# Dimethylargininase minibinder: variants at the strand-edge interface

The binder covers a patch of the target where an exposed strand edge runs beside a greasy sheet surface. Isoleucine, leucine and valine side chains supply much of that surface. A helix carrying both acidic and basic residues borders it, and a lysine and a serine sit in the polar rim. A binder here has to pair with the strand, fill the greasy surface and satisfy the charges around it.

The target is dimethylargininase from jawed vertebrates, and the sequence may be one domain of it. The binder is a 65-residue minibinder.

Target sequence: DGVPGVEAMKRVLESLNLNMVEMVDENATLDGGDVLFTGREFFVGLSKRTNQRGAEILADTFKDYAVSTVPVHDSLHLKSFCSMAGPNLIAIGSSEAAQKALKTMQQMSDHRYDKLTVPDDAAANCIYLNIPSKGHVLLHRAPEEYPESAKVFEKLKDHMLIPIANTELEKVDGALTCCSVLINKTSEL

Starting binder sequence: FKFVYDEDDDSARVELDEDDEGLTIFMFKSDKAFMGVIYSEREDYIYIYIYDKENGTITEQVTPV

The two are predicted to dock like this:
């Protein structure tokens, strides 16, 4: 009853298993910064650190989800300019490269995602969380470094916005989101 | 609760105290860091921890909800 978690830890490890797959297959590369999971499907950036074989292994690992590949140029990751900002909302940078990648993703998907365009590509790298008892939470780059993009995020009235120092959020670029664990000592009903 | 880095496993976790309850925990791993985001229903706070693998430091940010 005070143990959070053998099951939760297993789910964390399973969610992060994608990075370990590339270590097993000598011809496959897959960088977590190239993997966007929307809750419905995966988009995988094809970059210098992620190749077609990596995307195929992802698809074999998560057979219930469609996987689409998106070319990414100039030594970038897919998440260098996009991430999820809500359950159906993609945060996306304003650059030509970012907009082209978004167009590709929209052409490959049967589902129509909403978009939130920010002027600074780097600020589109944010972390969306759904906390069941609280709703939408968005960790985003602090306004001290990207004030114009922060103003765009502030327009999200149904989100709790948590600014994070850019130097700290940068450290978790490419991280794959793990599952949540609810710990309750008293409820068995 | 405590956000803890395990040097032997190169892993991070949240260790619970006896009276911890109503916590929702998200864990993130990257090449450079571990991050934990903890919502406490009882306190109505969100805690954010980032362990920097290069420097061996942990930062904490606490935000009231």
């Amino acid at each position: 009853d005070g143990v959070p978690g053998v099951e939760a830890m297993k789910r964390v490890l399973e969610s992060l298993n994608l990075n370990m797959v590339e270590m097993v297959d000598e011809n496959a590369t897959l960088d977590g910064g190239d993997v966007l999971f929307t809750g419905r499907e995966f988009f995988v950036g094809l970059s210098k650190r992620t190749n077609q074989r990596g995307a195929e292994i992802l698809a074999d690992t998560f057979k219930d989800y469609a996987v689409s590949t998106v070319p990414v140029h100039d030594s970038l990751h897919l998440k260098s300019f996009c991430s999820m900002a809500g359950p159906n909302l993609i945060a996306i940078g304003s650059s030509e490269a970012a907009q082209k990648a978004l167009k590709t993703m929209q052409q490959m998907s049967d589902h129509r995602y909403d978009k939130l365009t920010v002027p600074d590509d780097a600020a589109a790298n944010c972390i969306y969380l759904n906390i069941p008892s609280k709703g939408h939470v968005l960790l985003h780059r602090a306004p001290e470094e990207y004030p114009e993009s922060a103003k765009v995020f502030e327009k999200l009235k149904d989100h709790m916005l948590i600014p994070i120092a850019n130097t700290e959020l940068e450290k978790v670029d490419g991280a794959l989101t793990c599952c949540s664990v609810l710990i309750n000592k008293t409820s068995e009903l | 609760f405590k956000f803890v880095y395990d040097e032997d496993d190169d892993s991070a976790r949240v260790e619970l105290d006896e009276d911890d309850e109503g916590l929702t925990i998200f864990m993130f791993k990257s090449d450079k860091a571990f991050m934990g985001v903890i919502y406490s229903e009882r306190e109505d706070y969100i805690y954010i921890y980032i362990y920097d693998k290069e420097n061996g430091t942990i930062t904490e940010q606490v935000t009231p909800v």

Every structure and outcome below was computed, not measured: the binding changes follow a structure prediction model's scoring of each variant's interface. Whether any of these designs binds in reality is unknown.

In the starting model, the binder's G22, L23 and I25 paired through their backbones with the target's I183 and V181. The binder's I46 and I48 lay against the target's V137, L139, M160 and I162. Around the rim, the binder's D44 and D52 formed salt bridges with the target's K134 and K171. Each variant below was built on the best design so far.

## 1. T63→N with V65→A

This variant changed two residues near the binder's C-terminus. T63, on the last strand, packed against the target's M160. V65, in the loop after it, touched the target's K134 and M160.

Against the starting design, the T63→N, V65→A pair was predicted to win on binding, and it became the best design so far. N63 now leaned on the target's I162, while A65 kept only marginal contact with K134 and M160. Elsewhere, the binder's Y39 and E41 both reached the target's S133, E41 with a hydrogen bond, while F28 let go of L129. The new polar contact at S133 may have helped, but the model does not show how the two replacements led to it, or which one mattered.

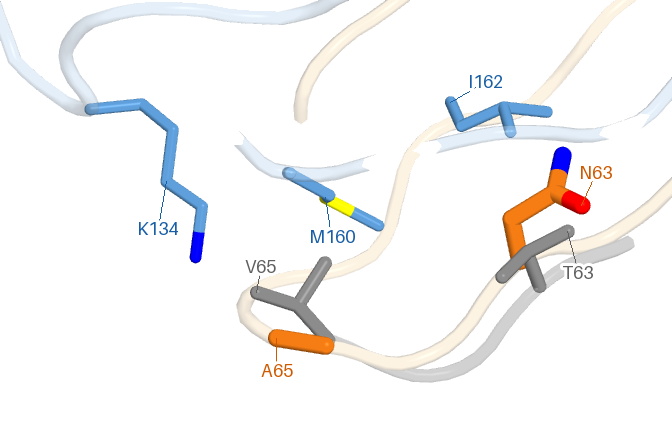
Close-up of T63→N and V65→A, with the old side chains gray, the new ones orange and the target's K134, M160 and I162 blue. Throughout, dashed lines are the polar contacts of just the one model drawn; a bond that most other predictions lack is treated as absent in the text.

## 2. G22→I

G22 sits at the start of the binder strand that runs along the target's edge. In the best design so far it had no steady contact with the target, although in the starting model its backbone had paired with I183.

Looking at G22→I, the predicted binding verdict was neutral, and the best design so far stayed as it was. I22 did pack against the target's I183, a sensible greasy match, but the binder's Y39 lost its contact with S133. One plausible reading is that the gain and the loss offset each other.

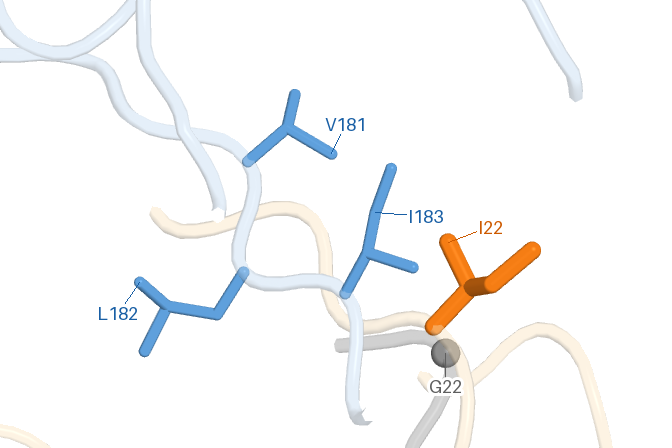
Close-up of G22→I beside the target's V181, L182 and I183.

## 3. T59→S

T59, on the binder's last strand, made a hydrogen bond to the target's E168, on the bordering helix.

Computed for T59→S: tighter binding to the target. The variant became the best design so far. S59 kept the hydrogen bond to E168, and the binder's L16 regained its packing on I183. Serine has the same hydroxyl as threonine without the extra methyl group, so it may have held the polar contact with less bulk. The contacts alone do not fully account for the gain.

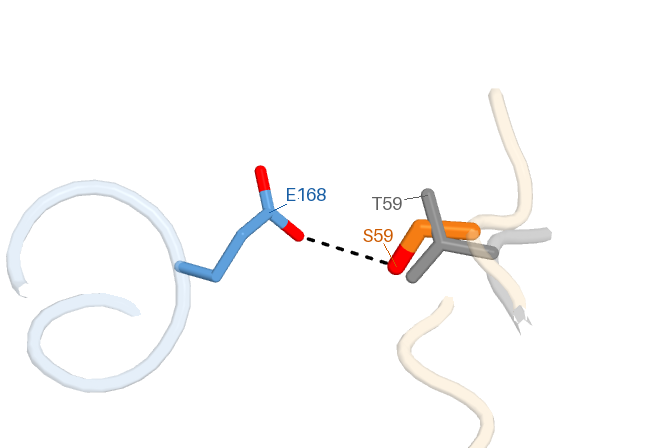
Close-up of T59→S beside the target's E168.

## 4. A33→R with D52→E

Both residues faced the target's K171. A33, a small residue on the fourth strand, packed against it, and D52, at the end of the fifth strand, both packed against it and formed a salt bridge.

For the A33→R, D52→E variant, the predicted binding affinity declined, and the best design so far was kept. R33 turned to the target's E168 and formed a salt bridge there, but E52 had no steady contact, so the bridge to K171 was gone. The binder's L16, G22 and L23 also lost their contacts with I183. One salt bridge had replaced another while the strand pairing suffered, which may be why the new charge pair did not pay off.

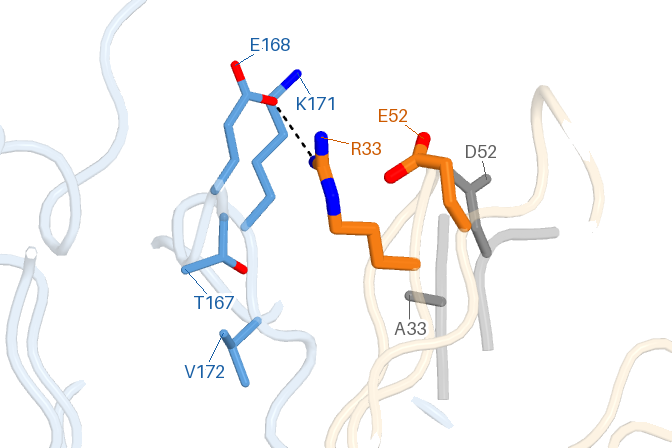
Close-up of A33→R and D52→E near the target's T167, E168, K171 and V172.

## 5. K32→E with I48→K

K32, in the loop before the fourth strand, packed along the target's K171. I48, in the middle of the fifth strand, was buried against the target's L139, I162 and I164.

It seems that the K32→E, I48→K variant would bind the target far less strongly than the best design so far, which therefore stood. The model could no longer place either new side chain with confidence, so there are no new contacts to read. A charged lysine is a poor match for three greasy neighbors, which makes I48→K the likelier source of trouble, though the pair does not separate the two.

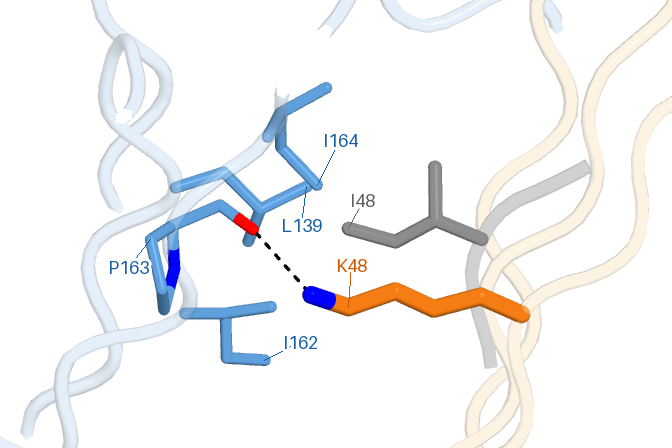
Close-up of I48→K near the target's L139, I162, P163 and I164.

## 6. A33→R

This variant made the arginine replacement at A33 alone, leaving D52 and its salt bridge to the target's K171 in the sequence. A33 again started out packed on K171.

There is reason to expect that A33→R makes binding to the target weaker, as the model predicted, and the best design so far did not change. R33 packed against the target's E168, the binder shifted in its pose, and L16, G22 and L23 again lost their contacts with I183. A long, charged side chain probably needs more room than alanine left at this spot. Because the replacement was predicted to be harmful by itself, D52→E is not needed to explain the earlier decline.

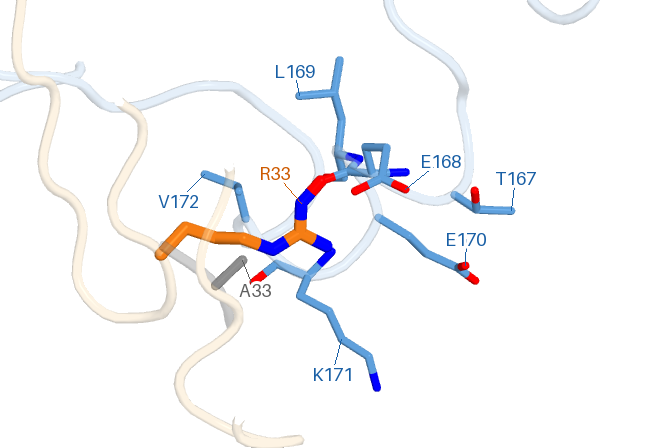
Close-up of A33→R near the target's T167, E168, L169, E170, K171 and V172.

## 7. K32→R

The loop residue K32 packed along the target's K171, one positively charged side chain beside another.

Against the best design so far, K32→R was predicted to tie on binding, so it was not carried forward. R32 still packed on K171, with the two like charges still close. Arginine resembles lysine in charge and reach, which probably explains why so little changed.

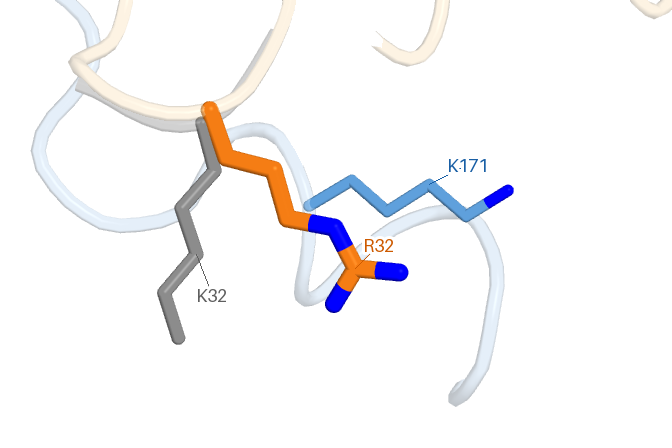
Close-up of K32→R beside the target's K171.

## 8. K29→F with I46→E

K29, on the third strand, packed against the target's C178. I46, on the fifth, filled a greasy site formed by the target's V137, M160 and I162.

Looking at K29→F with I46→E, the predicted binding verdict was strongly unfavorable, and the best design so far remained in place. Neither new side chain could be placed confidently. The likelier problem is E46, since a negative charge gains nothing from three greasy neighbors, but K29→F was not tested apart from it.

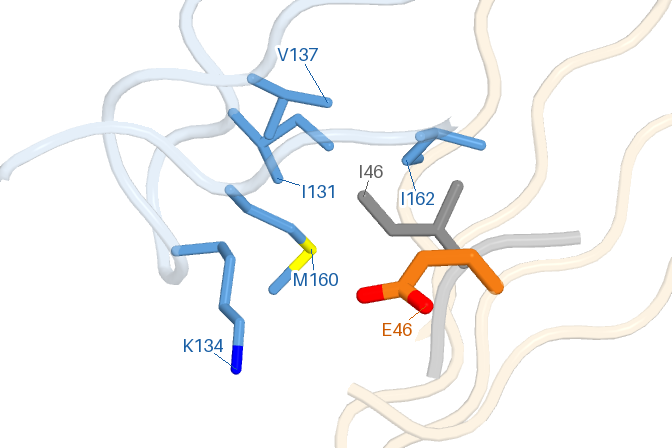
Close-up of I46→E near the target's I131, K134, V137, M160 and I162.

## 9. F26→Y with G36→A

F26, on the binder's edge-pairing strand, packed against the target's L129, I131 and S180. G36, on the neighboring strand, had no steady contact with the target.

Computed for F26→Y with G36→A: tighter binding to the target. This variant became the best design so far. Y26 kept all three of the old contacts, A36 still touched nothing on the target, and the binder's M35 lost its packing on L139. Tyrosine keeps the aromatic ring and adds a polar hydroxyl, which may suit a site that mixes greasy residues with a serine. The share owed to G36→A is unknown.

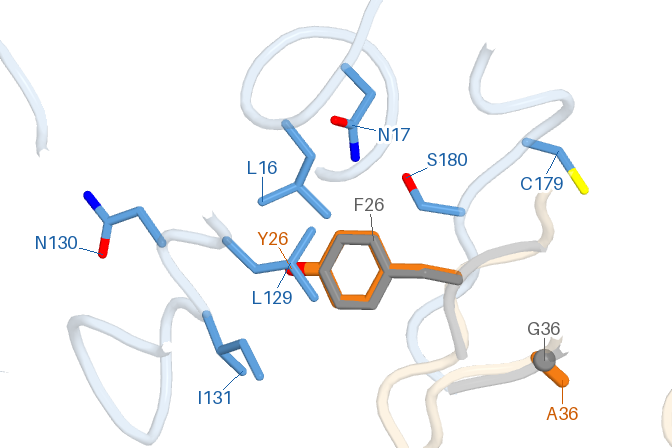
Close-up of F26→Y and G36→A near the target's L16, N17, L129, N130, I131, C179 and S180.

## 10. K32→L

This variant returned to K32, which still packed on the target's K171, and gave it a greasy side chain of moderate size.

For the K32→L variant, the predicted binding affinity declined, and the best design so far was retained. L32 still packed on K171, so the contacts do not explain the result. Leucine lacks lysine's charge and length, and it may simply be less at home beside a charged residue.

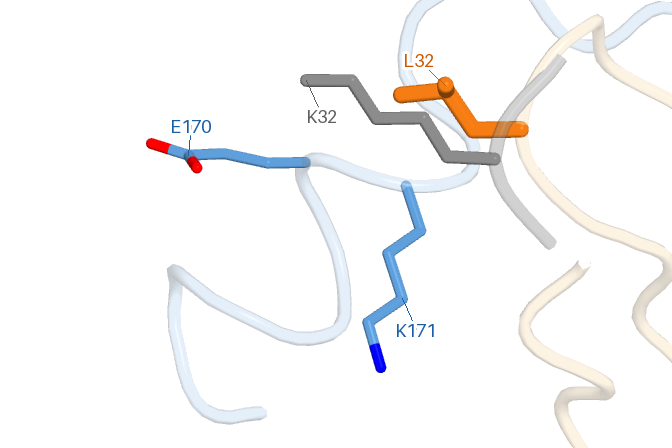
Close-up of K32→L near the target's E170 and K171.

## 11. Y26→H with K32→G

Y26 packed on the target's L129, I131 and S180, and K32 on the target's K171.

It seems that the Y26→H, K32→G variant would bind the target less strongly than the best design so far, at least in prediction, and the latter was kept. H26 gained a hydrogen bond to S180 and kept L129, but lost I131. G32 had almost no contact with K171, while the binder's M35 recovered L139. Both new residues are smaller than the ones they replaced, and the lost packing may have outweighed the added hydrogen bond.

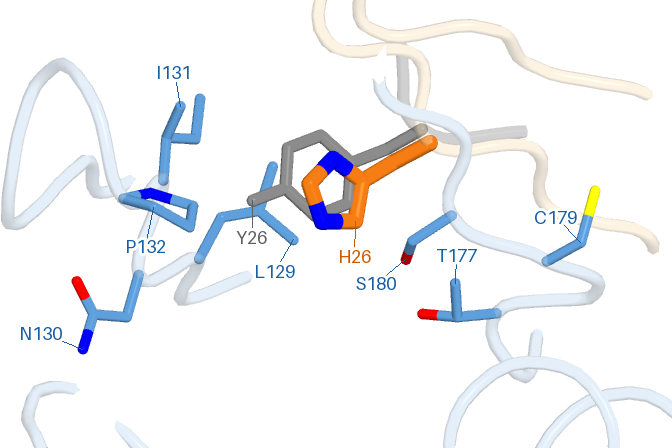
Close-up of Y26→H near the target's L129, N130, I131, P132, T177, C179 and S180.

## 12. M35→V with D44→Y

M35, on the fourth strand, packed against the target's V172. D44, at the start of the fifth, formed a salt bridge with the target's K134.

There is reason to expect that M35→V with D44→Y makes binding to the target much weaker, according to the model. The best design so far was unchanged. V35 moved to the target's L176, Y44 found no steady contact, and the whole pose shifted. The binder's F28 gained L129 and L176, but its D31 came close to the target's own D31, and L16, G22 and L23 lost I183. Tyrosine cannot replace aspartate's negative charge opposite K134, which may be part of the cause. M35→V could also have contributed.

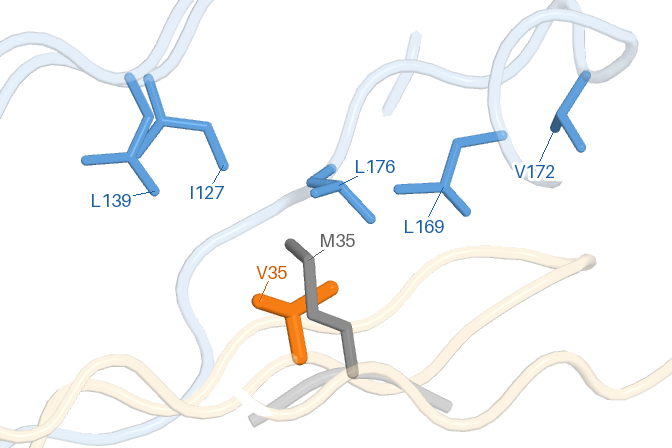
Close-up of M35→V near the target's I127, L139, L169, V172 and L176.

## 13. I48→F with A65→R

I48 packed on the target's L139, I162 and I164. A65, in the C-terminal loop, only grazed the target's K134 and M160.

Against the best design so far, I48→F with A65→R was predicted to lose on binding, so neither replacement was carried forward. F48 kept L139 and I164 but gave up I162, and R65 made no steady contact. Phenylalanine is greasy enough for the site, but its bulkier ring may fit less well than isoleucine. The effect of A65→R was not isolated.

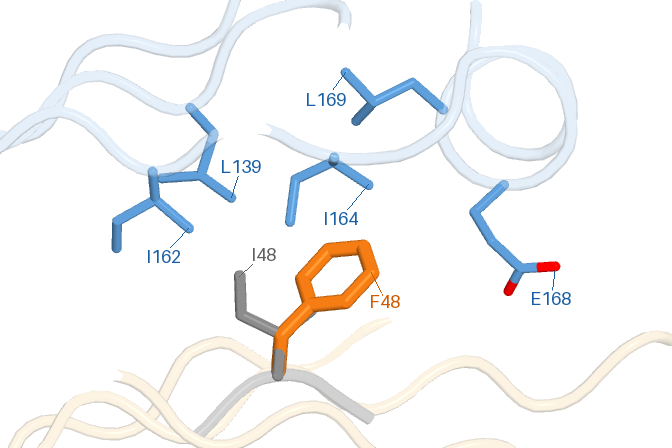
Close-up of I48→F near the target's L139, I162, I164, E168 and L169.

## 14. E41→Y

E41, in the loop between the fourth and fifth strands, packed against the target's S133 and hydrogen-bonded to it.

Looking at E41→Y, the predicted binding verdict was unfavorable, and the best design so far held its place. Y41 still packed on S133, but the hydrogen bond was gone, a likely part of the cost. The binder's G22 and I25 also lost backbone hydrogen bonds to I183 and V181, and L23 lost its packing on I183. The contacts at position 41 do not explain those more distant losses.

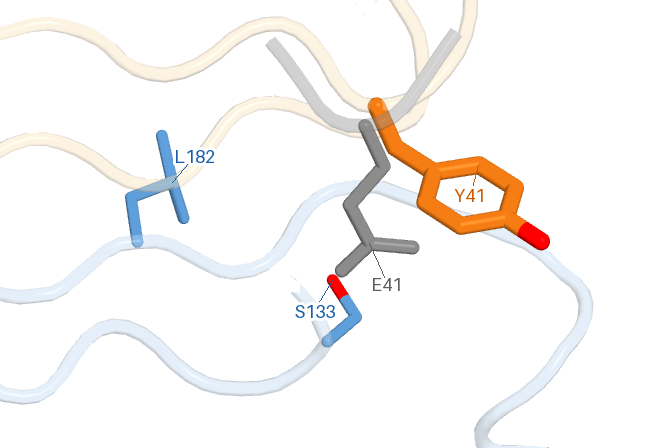
Close-up of E41→Y near the target's S133 and L182.

## 15. K32→W with Q61→I

K32 packed on the target's K171. Q61, on the last strand, used its side chain to hydrogen-bond to the backbone of the target's P163.

Computed for K32→W with Q61→I: far weaker binding to the target. The best design so far was left as it was. W32 made only slight contact with K171 and A175, and I61 packed on I164 and E168. The binder's G22 lost its backbone bond to I183, L23 its packing there, and Y26 its contact with S180. Isoleucine's side chain cannot form hydrogen bonds, so the link to P163 was lost, a plausible share of a decline that the two replacements caused together.

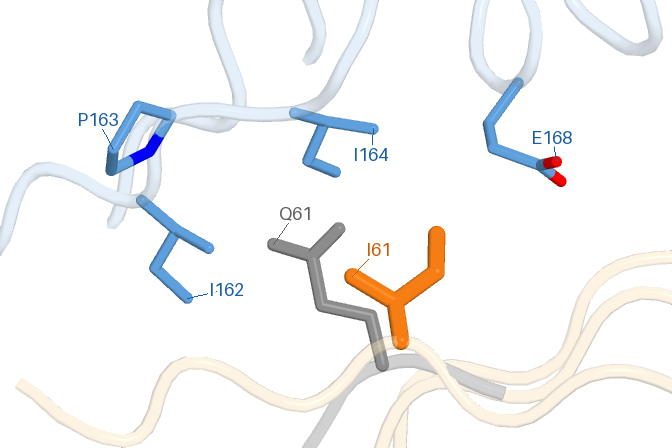
Close-up of Q61→I near the target's I162, P163, I164 and E168.

## 16. M27→Y with A33→W

M27, on the edge-pairing strand, made backbone hydrogen bonds with the target's C178 and C179 and packed on C179. A33 packed on the target's K171.

For the M27→Y, A33→W variant, the predicted binding affinity declined sharply, and the best design so far stood. The pose shifted: Y27 was left with only a slight contact at S180, W33 packed on L176, and the binder's L16, G22 and L23 lost I183. Both new side chains are bulky aromatics, and they may have been too large for the original arrangement. Their separate effects are unknown.

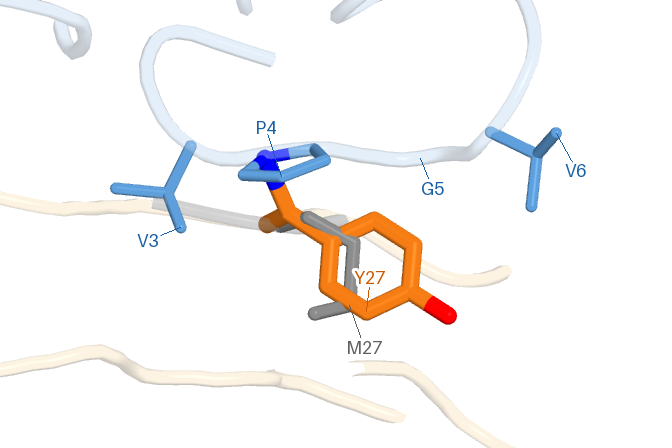
Close-up of M27→Y with the old binder laid onto the new pose, near the target's V3, P4, G5 and V6.

## Final design

The overall best was the variant from section 9. It carried T63→N, V65→A, T59→S, F26→Y and G36→A, and its predicted binding was far better than the starting design's.

Final binder sequence: FKFVYDEDDDSARVELDEDDEGLTIYMFKSDKAFMAVIYSEREDYIYIYIYDKENGTISEQVNPA

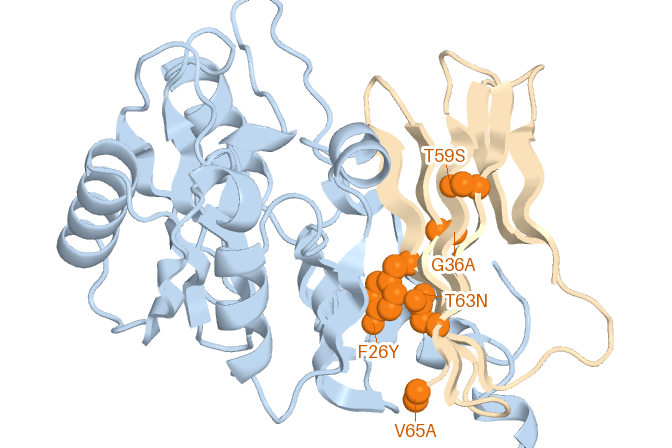
The whole final complex, with the target pale blue, the binder pale orange and the side chains that differ from the start shown as orange spheres.

## What this target wants from a binder

The predictions favor a binder strand that keeps its backbone pairing with the target's V181, I183, C178 and C179. Several of the weaker variants lost part of that pairing, even when the replacement lay elsewhere. Position 22 tolerated isoleucine without gain.

Isoleucine looks best at positions 46 and 48, against the target's greasy V137, L139, M160, I162 and I164. Charge there came with large predicted losses, and phenylalanine at 48 with a plain one, though always alongside a second replacement. Position 26 favors a large aromatic, with tyrosine in the best design and histidine in a weaker pair.

Position 33 should stay small: arginine was unfavorable by itself, and tryptophan was part of a much weaker pair. Position 32 suits lysine or arginine. Leucine alone was worse, and glutamate, glycine and tryptophan all appeared in losing pairs.

Around the rim, the predictions favor glutamate at 41 for the target's S133 and serine at 59 for E168. Aspartate at 44 and 52, facing K134 and K171, and glutamine at 61, facing P163, also look worth keeping, though their replacements were tested only in pairs. Asparagine at 63 and alanine at 65 were favorable together, so their separate value remains open.